# Shaping a minibinder against a DUF2141 protein

The target is a DUF2141 domain-containing protein from Sphingomonadaceae.

Target sequence: MRAIGLCLPLLLSTGAAPLTLPQPLSMALEGLRSAKGQVLICVTRDPDHFPDCSQDPDKRHFAIPASSAPVTLGQLAPGDYAIAIIHDENRNGRLDTFAGIPREGVGFSRNPVLRFGAPSFRSASFTIGGAPVAQDIHLKYFL

Starting binder: DEEEEEMEELVEELEELFADPEVDIFEAMRALARLLRLVQANPNASPSIIRRARYFQRYWQRNGRRLLRRLFRLMQQ

Modelled complex:
């Protein structure tokens, strides 16, 4: 009697996607000083393209209205990723400074505390694979 | 006077922040910006205050702005 084939009580493991499948990434922003202008976003899996991914072959950089978060940043292949963002409040396409100190807000995935060293990819990295990912990024302003 | 005392307090705060390996760069830079505004508004501030303010500003230019320069390049597209 082989009546035991009913021993799949795990309900088909339906809660997780195969680790090889792309998964959606979403992002929410906190601490925006204003809803003006745009947020420039880099999403990269290559430490050499962090925090500036403008030359990343995968072309995962975006501009969105500051008022439009939370947003979906697409379906991403499994791997380790980091996000860097700039709040370009006046949309003039230029870095506004006081005495070399930028006015623009910045944020990074996982909200690491920034020191005088370079922001590390590792300190900001999170893993895509097996489930959707959301990142809640806090904008910080120097001025 | 009162602004001179505030500048002296900011210099002391900045000495501690820049020496702290656990510093939050945003806290340090907001303090620096405040000091630089006061120095700009007070051209007769003591030479020691002006010297320290310039030191911290150059430190940021060499170490902090360079670190974020790659990210800010996106704004220059």
């Amino acid at each position: 009697m082989r009546a035991i084939g009913l021993c799949l009580p795990l309900l088909l493991s339906t809660g997780a996607a195969p680790l090889t499948l792309p998964q959606p990434l979403s992002m929410a922003l906190e601490g925006l000083r204003s809803a003006k202008g745009q947020v420039l976003i880099c999403v990269t899996r290559d430490p050499d393209h962090f925090p500036d991914c403008s030359q990343d072959p995968d072309k995962r950089h975006f501009a969105i209205p500051a008022s439009s978060a939370p947003v979906t940043l697409g379906q991403l292949a499994p791997g380790d990723y980091a996000i860097a963002i700039i709040h370009d409040e006046n949309r003039n396409g230029r870095l506004d400074t006081f005495a070399g100190i930028p006015r623009e807000g910045v944020g990074f995935s996982r909200n690491p505390v920034l020191r005088f060293g370079a922001p590390s990819f590792r300190s900001a990295s999170f893993t895509i694979g097996g489930a959707p990912v959301a990142q809640d990024i806090h904008l910080k302003y120097f001025l | 006077d009162e602004e001179e005392e505030e500048m002296e307090e900011l210099v002391e705060e900045l000495e501690e922040l820049f020496a702290d390996p656990e510093v939050d760069i945003f806290e340090a830079m907001r303090a620096l910006a405040r000091l630089l505004r006061l120095v700009q508004a007070n051209p007769n501030a003591s030479p020691s205050i002006i010297r320290r303010a310039r030191y911290f500003q150059r430190y940021w230019q060499r170490n902090g702005r360079r670190l974020l320069r790659r990210l800010f390049r996106l704004m220059q597209q």

All structures and binding outcomes here are computed rather than measured.

## 1. Q76D

Binder Gln76, in the C-terminal tail, grazes target Gly93. The predicted outcome of Q76D is no change from the baseline, the best design so far. Aspartate is equally peripheral, which probably explains the tie. Gln76 stays.

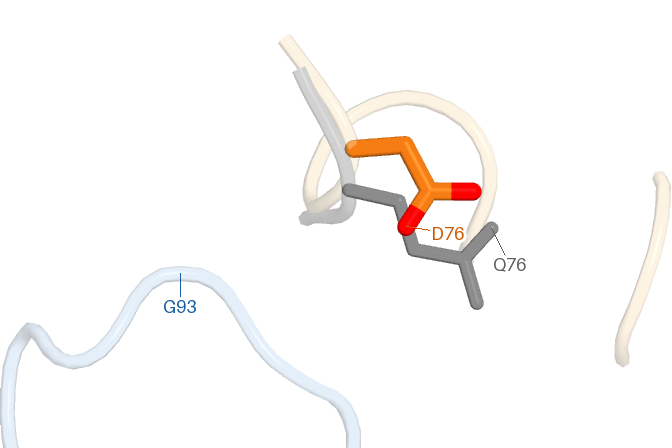
Q76D beside target Gly93, with the old side chain gray, the new one orange and the target blue. Dashes in these pictures mark polar contacts in a single prediction; the text follows the consensus of the predictions, so the two can differ.

## 2. D24N

Binder Asp24, just before helix 2, rests on target Val113 and forms a salt bridge with Lys140. When D24N is introduced, predicted binding weakens. Asparagine only brushes target Val113 and Leu114. It is similar in size but neutral, so the lost charge pair is the likely cause.

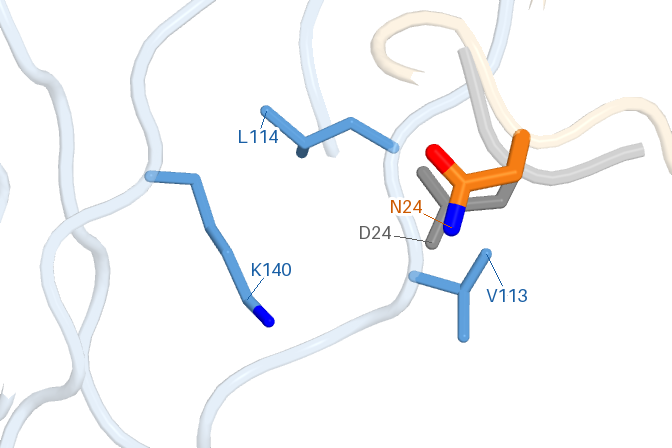
D24N with target Val113, Leu114 and Lys140.

## 3. Q77H

The binder's last residue, Gln77, skims target Ser54 and His61. With Q77H in place, the binder is predicted to match the baseline. Histidine finds no lasting partner, suggesting that this position contributes little here. Gln77 stays.

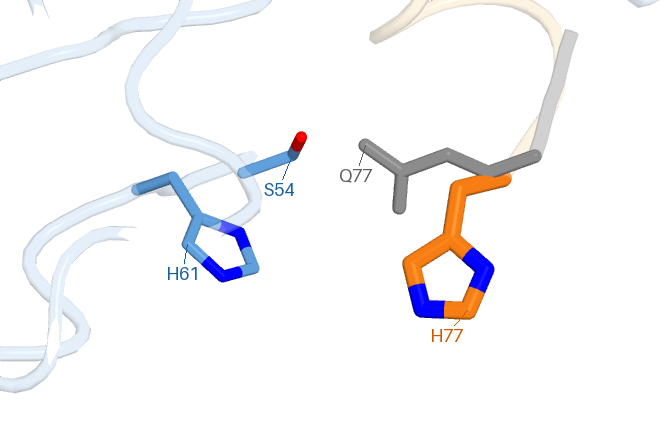
Q77H with target Ser54 and His61.

## 4. I25H

Binder Ile25, in helix 2, nestles against target Leu114, Arg115, Phe116 and Phe142, sharing a backbone hydrogen bond with Leu114. The computed outcome of I25H is a loss.

Histidine keeps that bond and adds one to the target's Phe116 backbone, but stops packing against Leu114 and Phe142. The neighboring Asp24 salt bridge also goes. A polar ring seems to fit this hydrophobic spot poorly, despite the extra hydrogen bond.

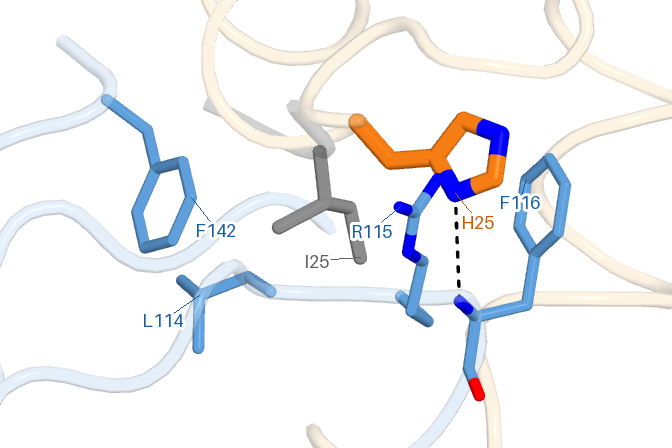
I25H with target Leu114, Arg115, Phe116 and Phe142.

## 5. L32D

Binder Leu32, in helix 2, lies against target Ile101. When L32D enters the baseline, modelled binding weakens. Aspartate hardly reaches Ile101, and replacing a hydrophobic contact with a charge that prefers water is probably costly.

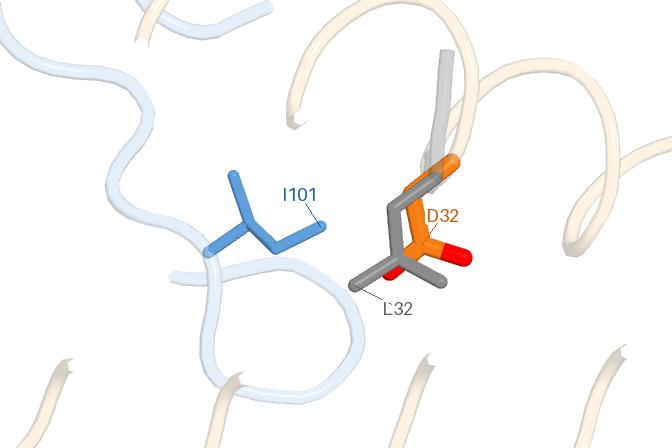
L32D with target Ile101.

## 6. M75L

Binder Met75, in the tail, sits among target Leu40, Ile86, Asp88, Gly93, Arg94, Leu95 and Glu104. With M75L in place, the binder is predicted to outperform the baseline, and the mutation is carried forward.

Leucine retains only target Ile86, Asp88, Arg94 and Leu95, but nearby binder residues gain partners. Arg70 forms a salt bridge with target Asp52, Gln76 bonds to the backbone of target Gly93, and Gln77 meets target His61. The benefit may come from how the whole tail settles.

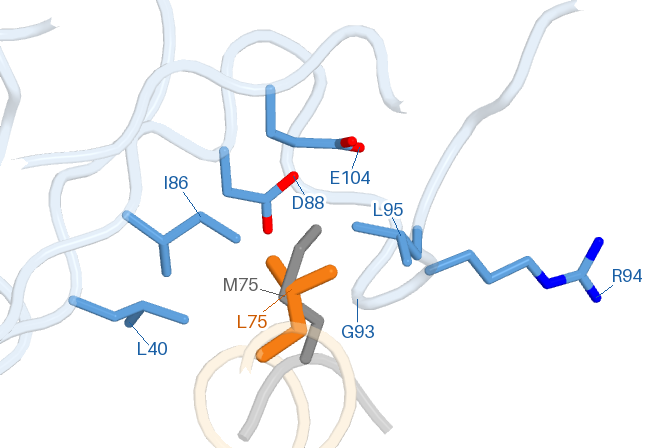
M75L with target Leu40, Ile86, Asp88, Gly93, Arg94, Leu95 and Glu104.

## 7. F18G, E22D and A33T

Binder Phe18, in helix 1, contacts target Phe116, loop residue Glu22 pairs with target Arg115, and Ala33, in helix 2, grazes target Phe98, Ile101 and Leu143. The predicted outcome of F18G, E22D and A33T is a large loss.

The mutant cannot be placed reliably on the target, so its contacts are unknown. Trading an aromatic ring for helix-destabilizing glycine is a plausible cause, but no mutation is isolated.

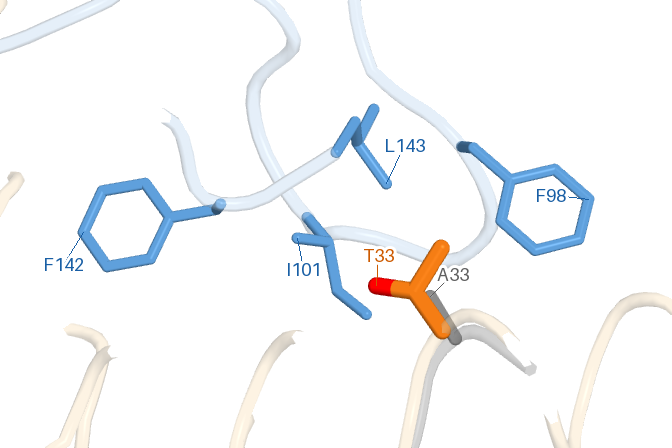
A33T with target Phe98, Ile101, Phe142 and Leu143.

## 8. V23A

Binder Val23, in the loop before helix 2, leans on target Phe116. When V23A is introduced, predicted binding weakens. Alanine loses that contact and only skims target Leu114 and Arg115, probably because a methyl group is too short to reach the ring.

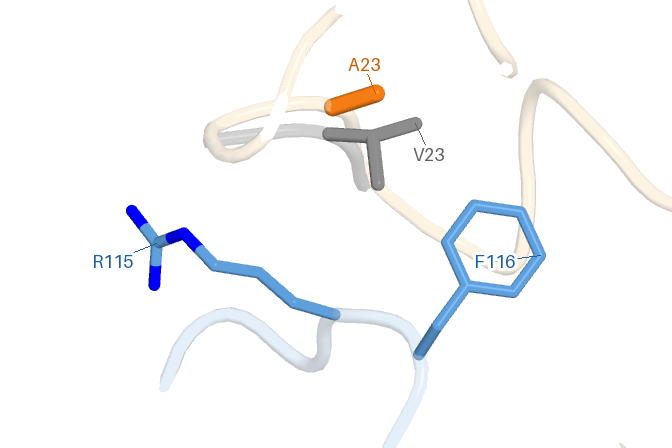
V23A with target Arg115 and Phe116.

## 9. I25V, R70E and L74M

Binder Ile25 occupies the patch around target Leu114 and Phe142. Binder Arg70, in helix 3, engages target Phe50, Pro51 and Asp52, while tail residue Leu74 touches target Cys42, Ala84 and Ile86. With I25V, R70E and L74M, the binder is predicted to beat the baseline, and all three are kept.

Valine preserves isoleucine's contacts. Glu70 gives up the salt bridge but bonds to the backbone of target Asp52, despite their like charges. Met74 adds target Pro51, Asp52 and Ile85. That wider packing may help, though the credit cannot be divided.

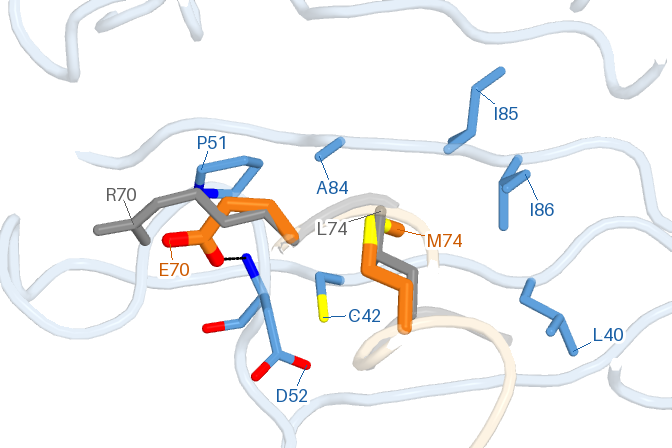
L74M and R70E with target Leu40, Cys42, Pro51, Asp52, Ala84, Ile85 and Ile86.

## 10. F26V, L68I and R73G

Binder Phe26, in helix 2, spans target Val106, Leu114 and Lys140 through Phe142. Binder Leu68, in helix 3, touches target Leu95 and Pro102, and tail residue Arg73 touches target Asp52. The computed outcome of F26V, L68I and R73G is no change, and the baseline stays.

Val26 retains only target Lys140 and Phe142, Ile68 keeps leucine's partners, and Gly73 makes little contact. The contacts do not clearly explain why these losses are tolerated.

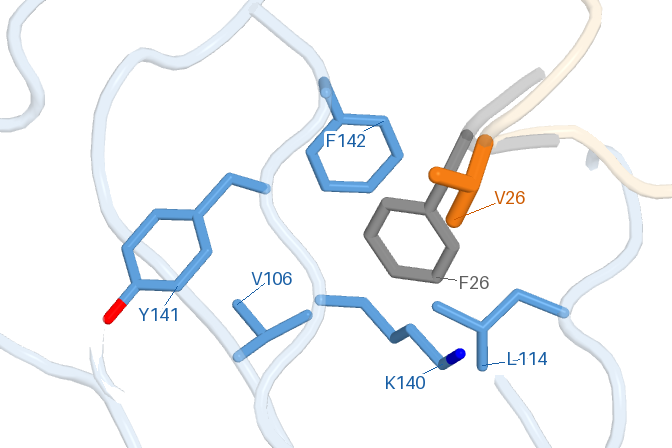
F26V with target Val106, Leu114, Lys140, Tyr141 and Phe142.

## 11. E22Y, F72P and L75I

Binder Glu22 pairs with target Arg115. In the tail, Phe72 grazes target Leu95, and Leu75 contacts target Ile86, Asp88, Arg94 and Leu95. When E22Y, F72P and L75I are introduced, predicted binding is essentially unchanged, and none is kept.

Tyr22 lies against target Arg115, Pro72 meets target Leu95, and Ile75 exchanges target Asp88 for Leu40, Gly93 and Glu104. New packing may offset the lost salt bridge.

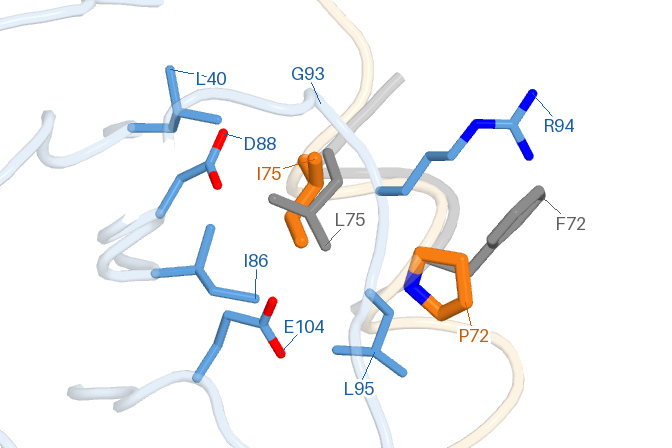
L75I and F72P with target Leu40, Ile86, Asp88, Gly93, Arg94, Leu95 and Glu104.

## 12. Q76D

In the current baseline, binder Gln76 hydrogen-bonds to the backbone of target Gly93. With Q76D in place, the binder is predicted to fall far below the baseline.

Aspartate only brushes Gly93. Unlike in mutant 1, there is now a bond to lose, which may explain the difference: glutamine's amide can donate a hydrogen bond, whereas a carboxylate cannot.

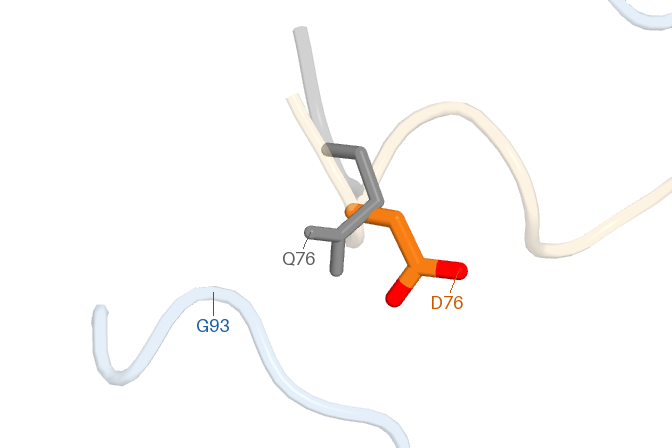
Q76D with target Gly93.

## 13. R30Q, Q57H and M74G

Binder Arg30, in helix 2, bonds to the backbone of target Tyr141 and Phe142 and touches Leu143. Binder Gln57, in helix 3, bonds to the backbone of target Ala99, and binder Met74 covers the patch around target Cys42. The predicted outcome of R30Q, Q57H and M74G is no change, so the baseline stands.

Gln30 reproduces arginine's contacts, suggesting that the charge is dispensable. His57 keeps its bond and adds packing against Ala99, while Gly74 abandons its patch. Gains and losses may cancel.

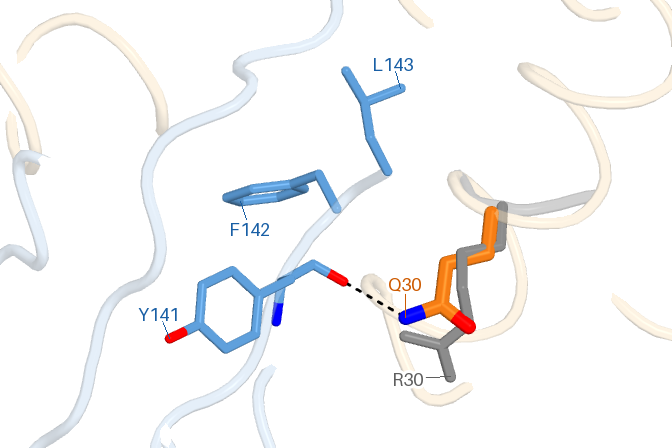
R30Q with target Tyr141, Phe142 and Leu143.

## 14. N63I

Binder Asn63, in helix 3, lightly touches target Phe116 and Gly117. When N63I is introduced, modelled binding stays about the same, and Asn63 remains. Isoleucine settles against Phe116, but binder Met29 and Tyr59 leave that ring, so one contact seems merely to replace others.

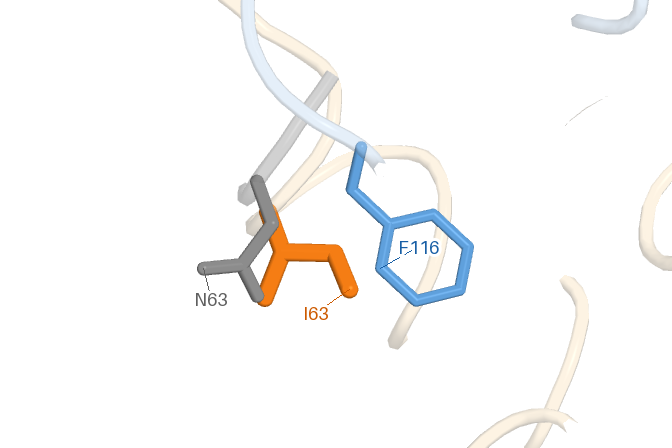
N63I with target Phe116.

## 15. F18W, E22K and R30L

Binder Phe18 touches target Phe116, binder Glu22 pairs with target Arg115, and binder Arg30 holds the target's C-terminal backbone. With F18W, E22K and R30L, the binder is predicted to underperform the baseline by a wide margin.

Trp18 still reaches Phe116, but Lys22 loses the salt bridge and Leu30 loses both backbone bonds. Either polar loss could matter, as could tryptophan's bulk.

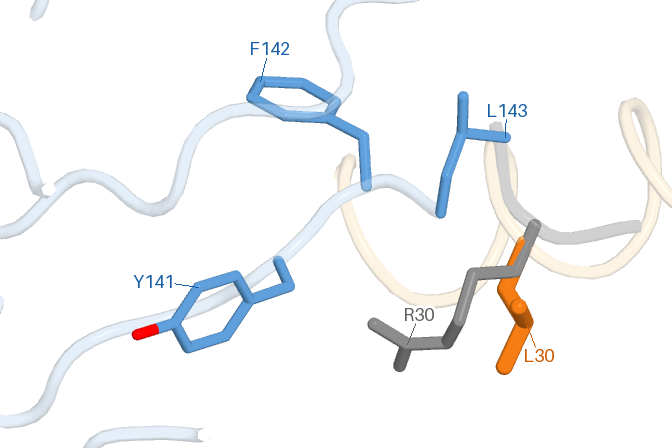
R30L with target Tyr141, Phe142 and Leu143.

## 16. Q57H, R73G and Q76D

Binder Gln57 and Gln76 bond to the backbone of target Ala99 and Gly93 respectively, and binder Arg73 rests on target Asp52. The predicted outcome of Q57H, R73G and Q76D is an improvement, and all three are kept.

His57 again adds packing against Ala99, and Gly73 largely releases Asp52. Asp76 now bonds backbone to backbone with target Gly93 and Leu95 and lies against Arg94. Flexible glycine may let the tail reposition so that its main chain replaces the glutamine bond. This remains an inference, since neither Q57H nor R73G is tested alone.

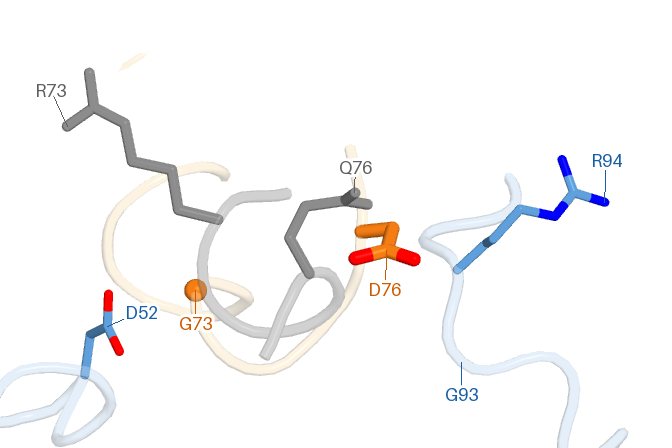
Q76D and R73G with target Asp52, Gly93 and Arg94, the old binder overlaid on the new pose.

## The final design

Mutant 16 is the best overall and is predicted to bind far better than the start. It carries I25V, Q57H, R70E, R73G, L74M, M75L and Q76D.

Final sequence: DEEEEEMEELVEELEELFADPEVDVFEAMRALARLLRLVQANPNASPSIIRRARYFHRYWQRNGRRLLRELFGMLDQ

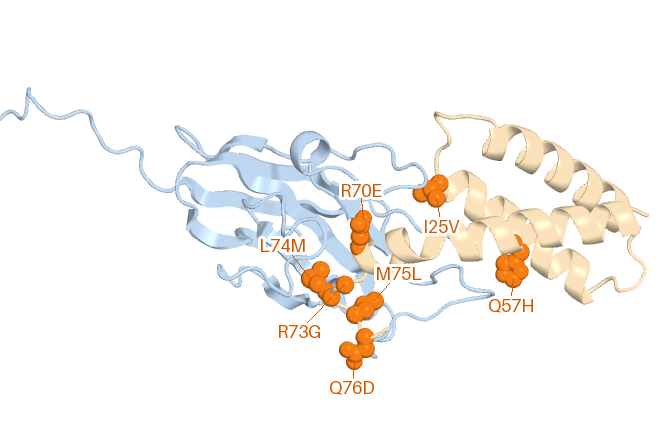
The final complex, with the target pale blue, the binder pale orange and side chains that differ from the start as orange spheres.

## What this target wants

The predictions favor hydrophobic cover for target Leu114, Phe116 and Phe142, supplied by binder Phe18, Val23, Val25, Phe26 and Met29, and for target Ile101, supplied by binder Leu32. They also favor an acid at binder position 24 facing target Lys140, and a hydrogen-bonding arginine or glutamine at position 30. Binder Glu22 complements target Arg115, though tyrosine is tolerated in one combination.

In the tail, they favor an aliphatic side chain such as leucine at position 75, against target Ile86 and Leu95, and a hydrogen bond from position 76 to the target backbone.

They argue against histidine at binder position 25, aspartate at 32, shrinking Val23 and neutralizing Asp24. Both combinations that alter Phe18 and Glu22 together also fare very poorly. Tail mutations need judging in context, since Q76D is predicted to be neutral, very harmful or part of a gain, depending on the rest of the binder.